Designing a helical minibinder against a DUF2267 domain protein

How can a small protein cover a greasy surface without stranding the polar groups scattered through it? That is the problem posed by this site on a DUF2267 domain-containing protein from Pseudomonadaceae, where helices and an adjoining loop mix leucines, valines and aromatic rings with charged side chains and accessible backbone. All structures and binding changes described here are computational predictions, not experimental observations.

The target sequence is MPRQVDVLSKSVQQTSIWLDEVTELLETDDKETAYQALRAVLMCVRDRIGVDNAAHLAAQLPVLIRGVFYDGFHPAAEPSRERTREAFLTKIHGSVTNLGVDSEKAARAVLEVMARHIDPHETEKVAGMFPAELRDLWPDRSRLH

The starting binder sequence is DIYDFLKDIVIESIQGYREIFEQILDKAKKDPKNREKYKKIYQELKKDLKELFDIYRYLSENS

The binder meets the site with two helices. Each variant is made from, and compared with, the best design so far, called the incumbent. Substitutions are always in the binder.

We begin with Glu12 to Ala in the first helix, and the calculation is indifferent. Glutamate hydrogen-bonds to the target's Tyr35 and lies against it, whereas alanine only grazes target Asp71. That hydrogen bond appears dispensable, and the starting design remains the incumbent.

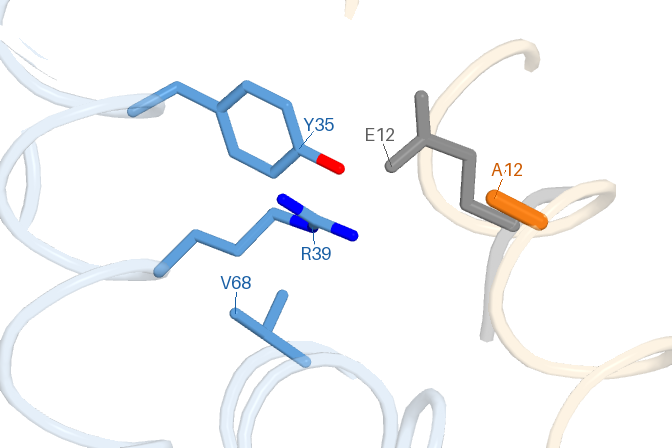
Glu12 to Ala near target Tyr35, Arg39 and Val68, with the old side chain in gray, the new one in orange and target residues in blue. These views use one predicted model apiece and draw its polar contacts as dashes; the text counts only contacts that most of the models share.

Ser13 to Ala, next along the helix, is neither favored nor disfavored. Serine hydrogen-bonds to the target backbone at Val63, Leu64 and Gly67, while alanine simply rests against Gly67. New contacts from binder Ile24 and Lys27 to target Pro75 may offset the loss. Serine stays.

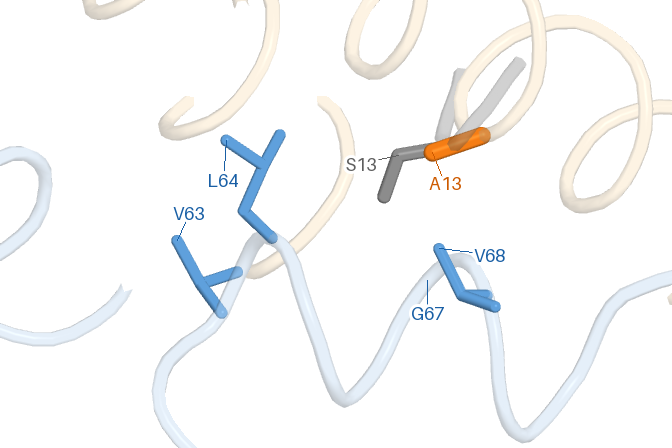
Ser13 to Ala beside target Val63, Leu64, Gly67 and Val68.

Asn62 to Arg, at the end of the second helix, leaves the prediction about level. Neither side chain keeps hold of the target, so the added charge has no evident partner, and it is not adopted.

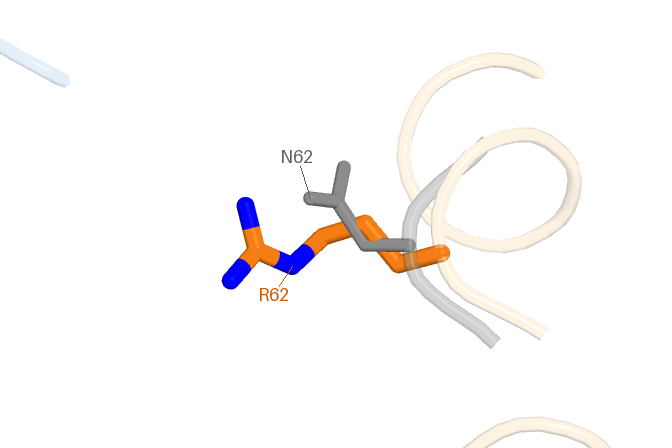
Asn62 to Arg, with no target residue near enough to be drawn.

For Leu6 to Ile in the first helix, the calculation shows no preference. Leucine touches the target's Thr15, and its isomer touches target Val12 instead. One nonpolar contact seems to replace another, so leucine remains.

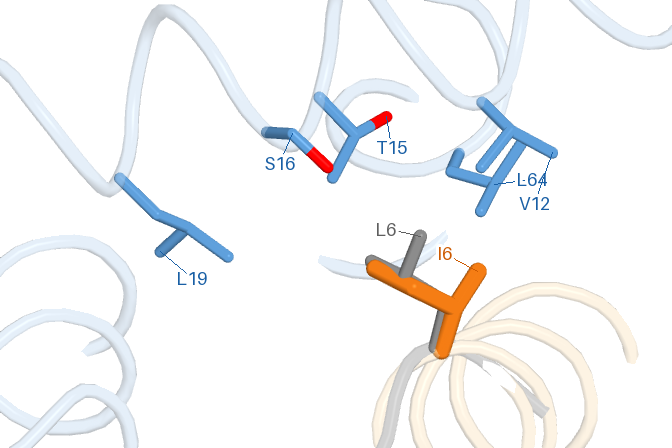
Leu6 to Ile among target Val12, Thr15, Ser16, Leu19 and Leu64.

Combining Glu12 to Asp with Asp54 to Ala and Ile55 to Val gives a tie. Asp12 keeps the hydrogen bond to target Tyr35 and adds a salt bridge to Arg39. On the second helix, Ala54 still meets target Leu8, while Val55 keeps Leu64 and trades Ser11 for Leu8. Despite its new ion pair, the set brings no net gain and is left behind.

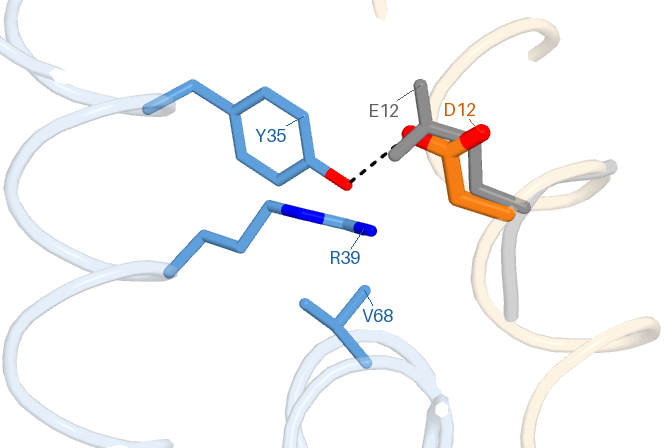
Glu12 to Asp near target Tyr35, Arg39 and Val68.

Asp48 to Asn, midway along the second helix, makes little difference to the calculation. The salt bridge to target Arg66 becomes a hydrogen bond, and contact with Val63 lapses. A neutral polar partner apparently serves this arginine about as well, but the incumbent keeps aspartate.

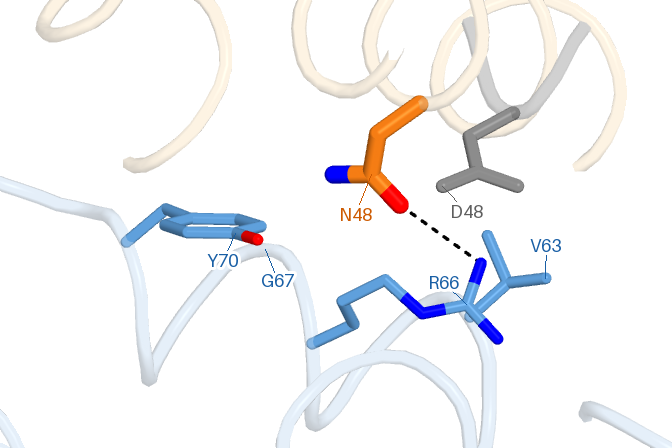
Asp48 to Asn beside target Val63, Arg66, Gly67 and Tyr70.

Tyr58 to His also comes out even. Late in the second helix, tyrosine covers the target's Leu8, Ser9 and Val12, whereas the smaller ring meets Val7. Binder Ile55 picks up Ser9 and Val12, perhaps compensating. Tyrosine is retained.

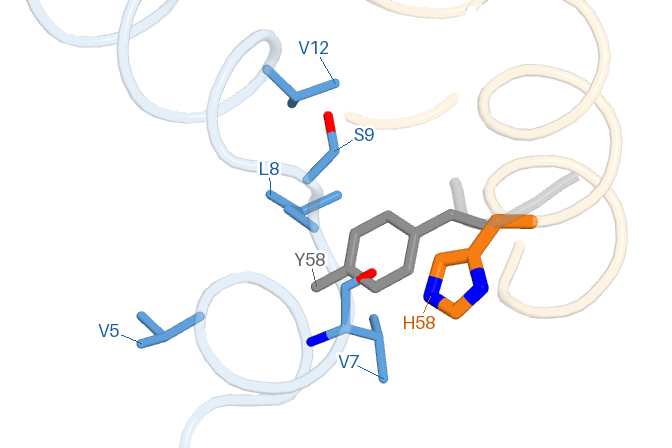
Tyr58 to His near target Val5, Val7, Leu8, Ser9 and Val12.

Tyr17 to Met, in the first helix, is favored by the calculation. Both side chains lie against the target's Arg66, Gly67 and Tyr70, so the contacts alone do not explain the gain. A flexible thioether may fit this surface more easily than a rigid ring. Elsewhere, binder Lys27 reaches target Pro75, and binder Ser13 loses its hydrogen bond to Gly67. This variant becomes the incumbent.

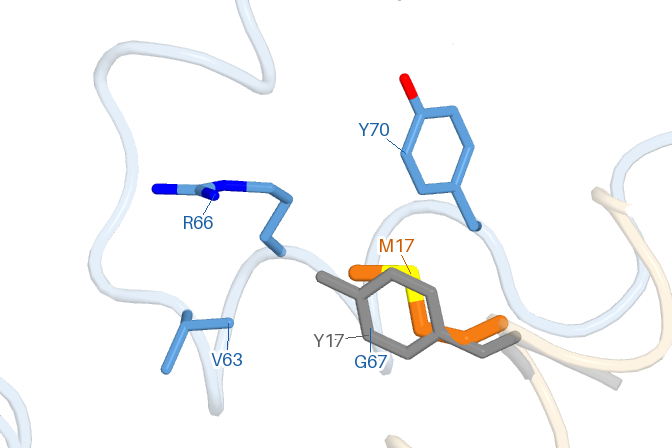
Tyr17 to Met against target Val63, Arg66, Gly67 and Tyr70.

The next variant carries Ile2 to Phe, Val10 to Ala, Gln23 to Glu and Ile41 to Tyr, and the calculation favors it. In the first helix, Phe2 adds target Ser16 to the existing Lys31 contact, Ala10 draws back from Leu64, and Glu23 hydrogen-bonds to His74 while staying against Pro75. In the second, Tyr41 keeps target Ala55 and adds packing and a hydrogen bond with Asp52. Broader coverage and well-paired polar groups may both help, though the credit cannot be divided. All four are carried forward.

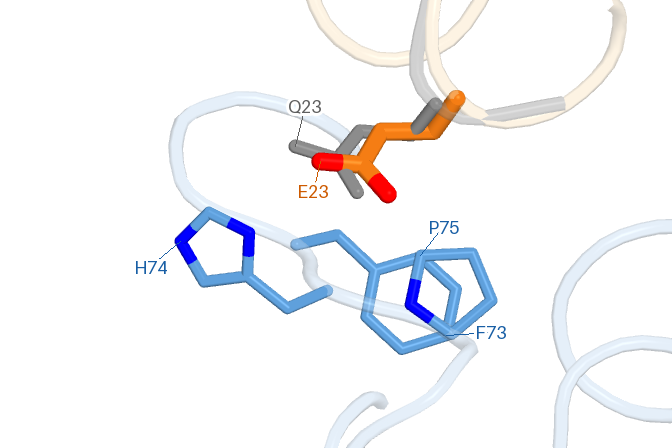
Gln23 to Glu beside target Phe73, His74 and Pro75.

Together, Ser13 to Gln, Lys37 to Arg and Asp54 to Pro are strongly disfavored. Of serine's hydrogen bonds to the target backbone, Gln13 keeps only that to Leu64. Arg37, in the second helix, gives up the salt bridge to target Asp52 and lies against Val51 and Pro75. Pro54 still touches target Leu8, but proline lacks the amide hydrogen that a helix normally uses. The binder also shifts on the target. Crowding at 13 or helix strain at 54 could be responsible, and the incumbent stands.

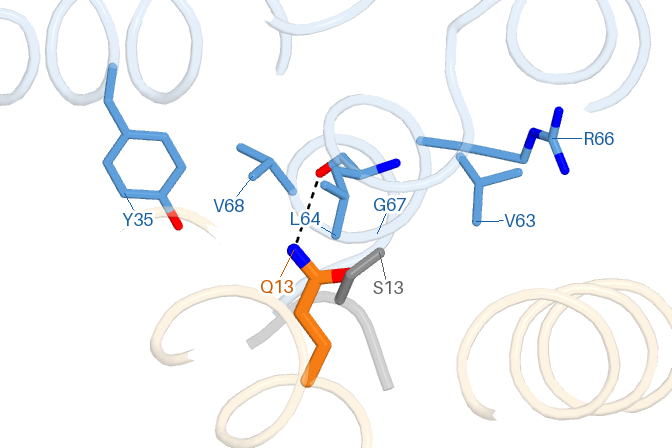
Ser13 to Gln among target Tyr35, Val63, Leu64, Arg66, Gly67 and Val68.

The calculation favors Leu6 to Met, Glu12 to Val and Lys27 to Leu, made together in the first helix. Where Leu6 only brushed the target, methionine settles against its Val12, Thr15 and Ser16. Binder Val12 gives up glutamate's bonds to target Tyr35 and Arg39, but touches Asp71 without placing a like charge beside it. Leu27 extends lysine's contact with target Pro75 to Val51 and Ala76. Better nonpolar packing and reduced repulsion are plausible causes, though neither is isolated. All three enter the incumbent.

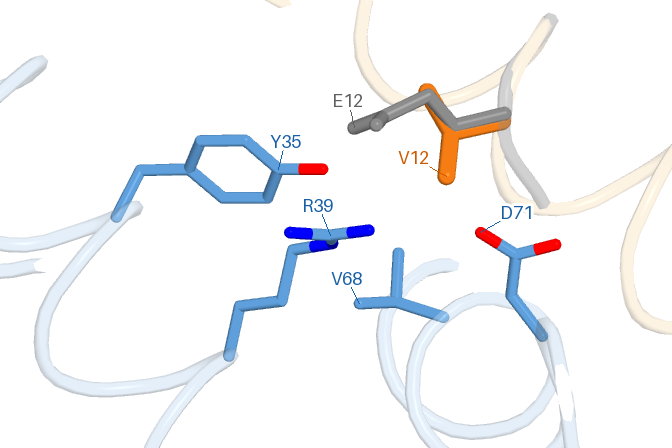
Glu12 to Val near target Tyr35, Arg39, Val68 and Asp71.

In this new background, Ser13 to Ala is again neutral in the calculation. Alanine loses the backbone hydrogen bonds yet stays against target Leu64 and Gly67. Both results suggest that being small matters more here than having a hydroxyl. Serine is kept.

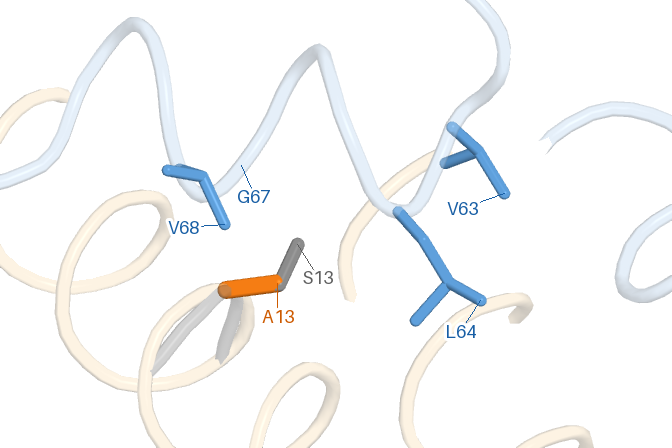
Ser13 to Ala with target Val63, Leu64, Gly67 and Val68.

Glu19 to Gln, Leu45 to Val and Ile55 to Val jointly earn neither favor nor disfavor. Gln19, in the first helix, keeps the hydrogen bond to the backbone of target Gly72 and removes a negative charge near Asp71. In the second helix, Val45 falls short of target Tyr70, and Val55 again swaps Ser11 for Leu8. Gains and losses may cancel, and none is adopted.

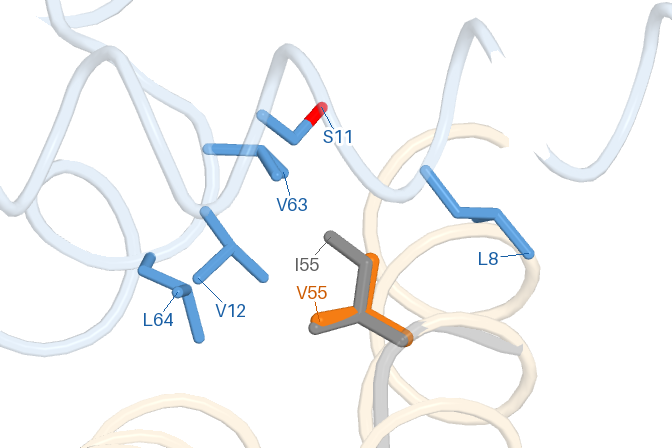
Ile55 to Val among target Leu8, Ser11, Val12, Val63 and Leu64.

Leu59 to Ala leaves predicted binding essentially unchanged. Alanine cannot reach the target's Val12 as leucine does, suggesting that this contact near the end of the second helix contributes little. The incumbent holds.

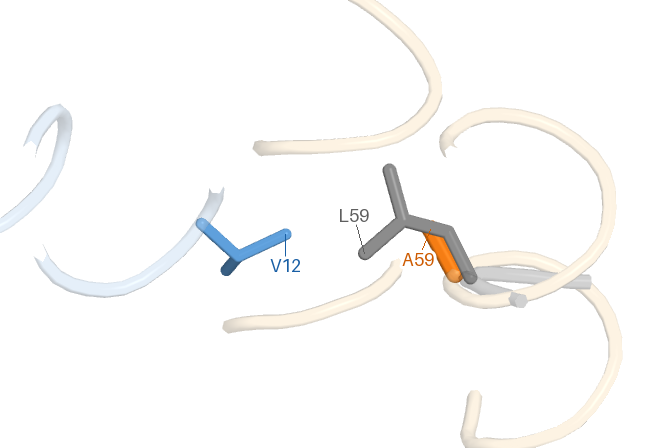
Leu59 to Ala near target Val12.

A variant with Phe5 to Arg, Glu23 to Phe, Tyr41 to Ala and Leu59 to Phe is disfavored by the calculation. Arg5, early in the first helix, loses target Leu19 and Glu32 and touches only Lys31, another positive residue. Phe23 keeps target Pro75 but cannot hydrogen-bond to His74. Ala41 leaves target Asp52 and Ala55 altogether, while Phe59 preserves the contact with target Val12. Any of the losses could matter, and the set is discarded.

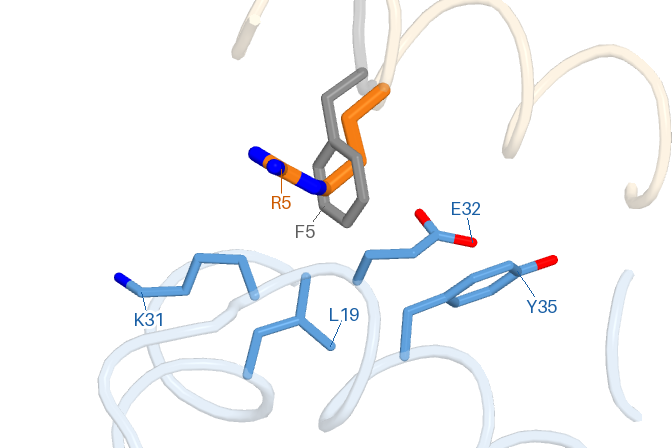
Phe5 to Arg beside target Leu19, Lys31, Glu32 and Tyr35.

With Lys37 to Tyr, the calculation has no clear preference. A hydrogen bond replaces the salt bridge to target Asp52, and binder Tyr41 moves from Asp52 to target Tyr70. The aspartate still has a partner, which may explain the tie. Lysine stays.

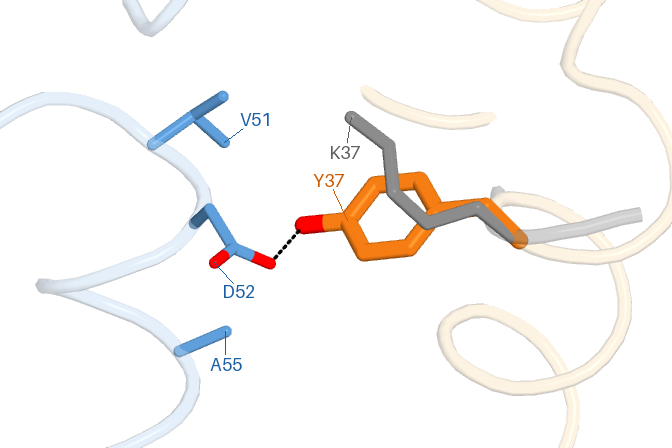
Lys37 to Tyr near target Val51, Asp52 and Ala55.

Ala10 to Trp, Ile20 to Trp, Tyr41 to Arg and Glu51 to Ile together rank about level with the incumbent. On the first helix, Trp10 reaches target Leu64, while Trp20 keeps Tyr70 and Phe73, hydrogen-bonds to Tyr70, and exchanges Pro75 for Val51 and Ala55. On the second, Arg41 forms a salt bridge with target Asp52, and Ile51 loses the hydrogen bond to Ser11. Large rings seem to fit, but the set offers no net advantage and is not kept.

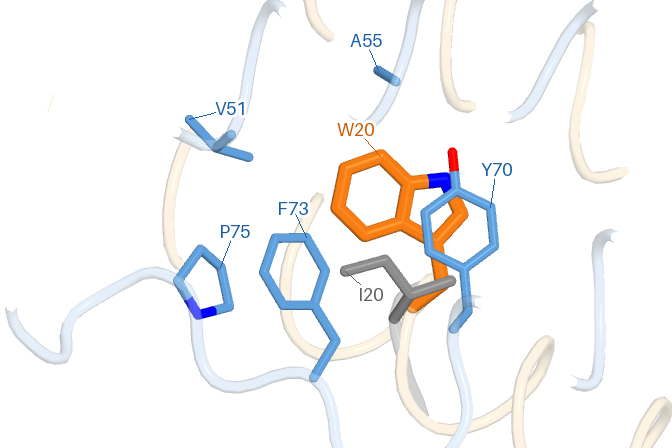
Ile20 to Trp among target Val51, Ala55, Tyr70, Phe73 and Pro75.

The calculation strongly disfavors the combination of Ile9 to Val, Leu27 to Val and Leu52 to Phe. In the first helix, Val9 still touches target Tyr35, and Val27 keeps Pro75 and Ala76 but loses Val51. In the second, Phe52 adds target Gly67 to Val63 and Leu64. These modest changes hardly explain so large a drop. The ring may crowd the interface, or the valines may pack less tightly and weaken their helix. None is carried forward.

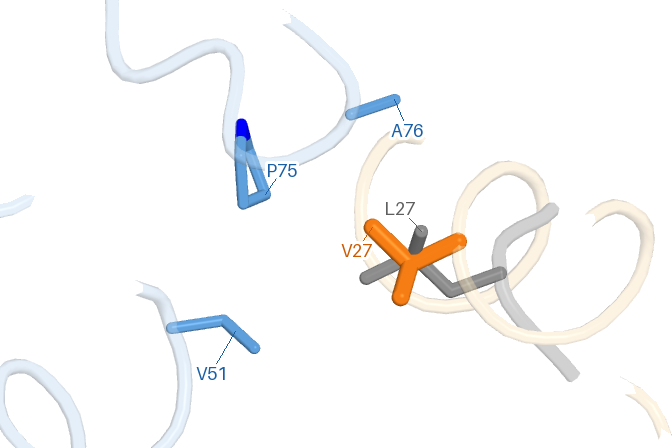
Leu27 to Val beside target Val51, Pro75 and Ala76.

Phe5 to Tyr, Glu19 to Asn and Ile24 to Leu, all in the first helix, produce no appreciable change in the prediction. Tyr5 keeps target Leu19 and Lys31, drops Glu32, and hydrogen-bonds to the Lys31 backbone. Asn19 bonds to the target backbone at Tyr70 and Phe73 instead of Gly72. Leu24, like isoleucine, only skims target Val51. The new hydrogen bonds may merely repay the cost of displacing water, and the incumbent remains.

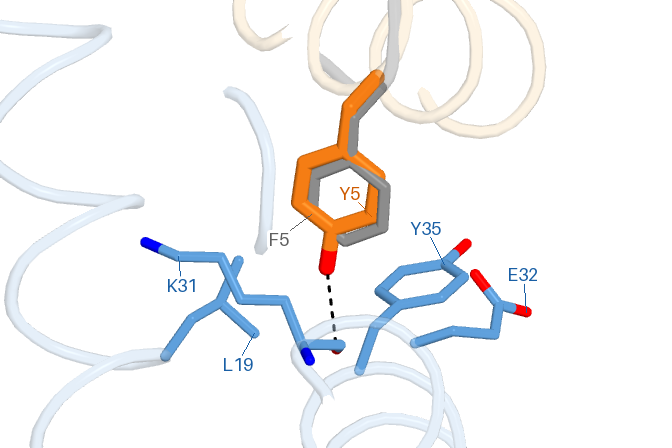
Phe5 to Tyr near target Leu19, Lys31, Glu32 and Tyr35.

The best design overall therefore carries Phe2, Met6, Ala10, Val12, Met17, Glu23, Leu27 and Tyr41. The calculation strongly favors it over the start and models its interface with confidence.

Its sequence is DFYDFMKDIAIVSIQGMREIFEEILDLAKKDPKNREKYKKYYQELKKDLKELFDIYRYLSENS

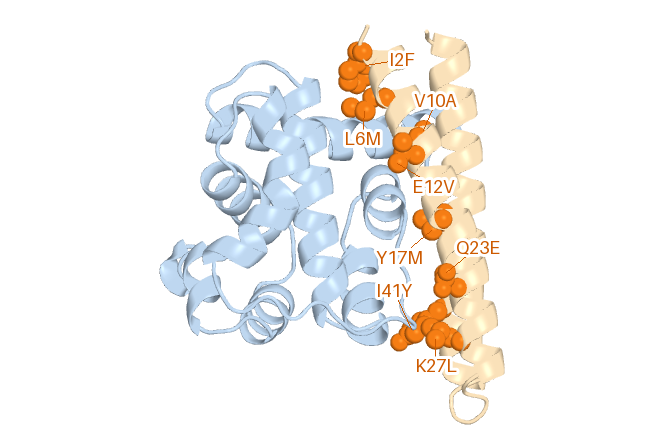
The final complex, with the target in pale blue, the binder in pale orange and side chains that differ from the start as orange spheres.

What does this target want from a binder? The predictions favor a largely nonpolar face along the first helix. That means aromatic rings at binder positions 2 and 5 and methionine at 6 over the target's Val12 to Leu19 stretch, isoleucine at 9 against Tyr35, and hydrophobic side chains at 20 and 27 against the loop around Pro75. Methionine at 17, over target Arg66 and Tyr70, is the only substitution favored on its own. Position 13, close to the target backbone, suits serine or alanine. On the second helix, the favored design places Leu52 and Ile55 against target Leu64.

Polar groups fit where they have partners, as binder Glu23 does with target His74, Lys37 and Tyr41 with Asp52, and Asp48 with Arg66. The salt bridges from 37 and 48 can each give way to a hydrogen bond at little predicted cost, position 12 needs no charge, and positions 59 and 62 appear permissive.

The cautions come from grouped substitutions and are less certain individually. The predictions argue most strongly against sets that put a long side chain at 13 and proline within the second helix, or that enlarge Leu52 while shortening Ile9 and Leu27. They also discourage a set that replaces the ring at 5 with a positive charge and removes the hydrogen-bonding groups at 23 and 41.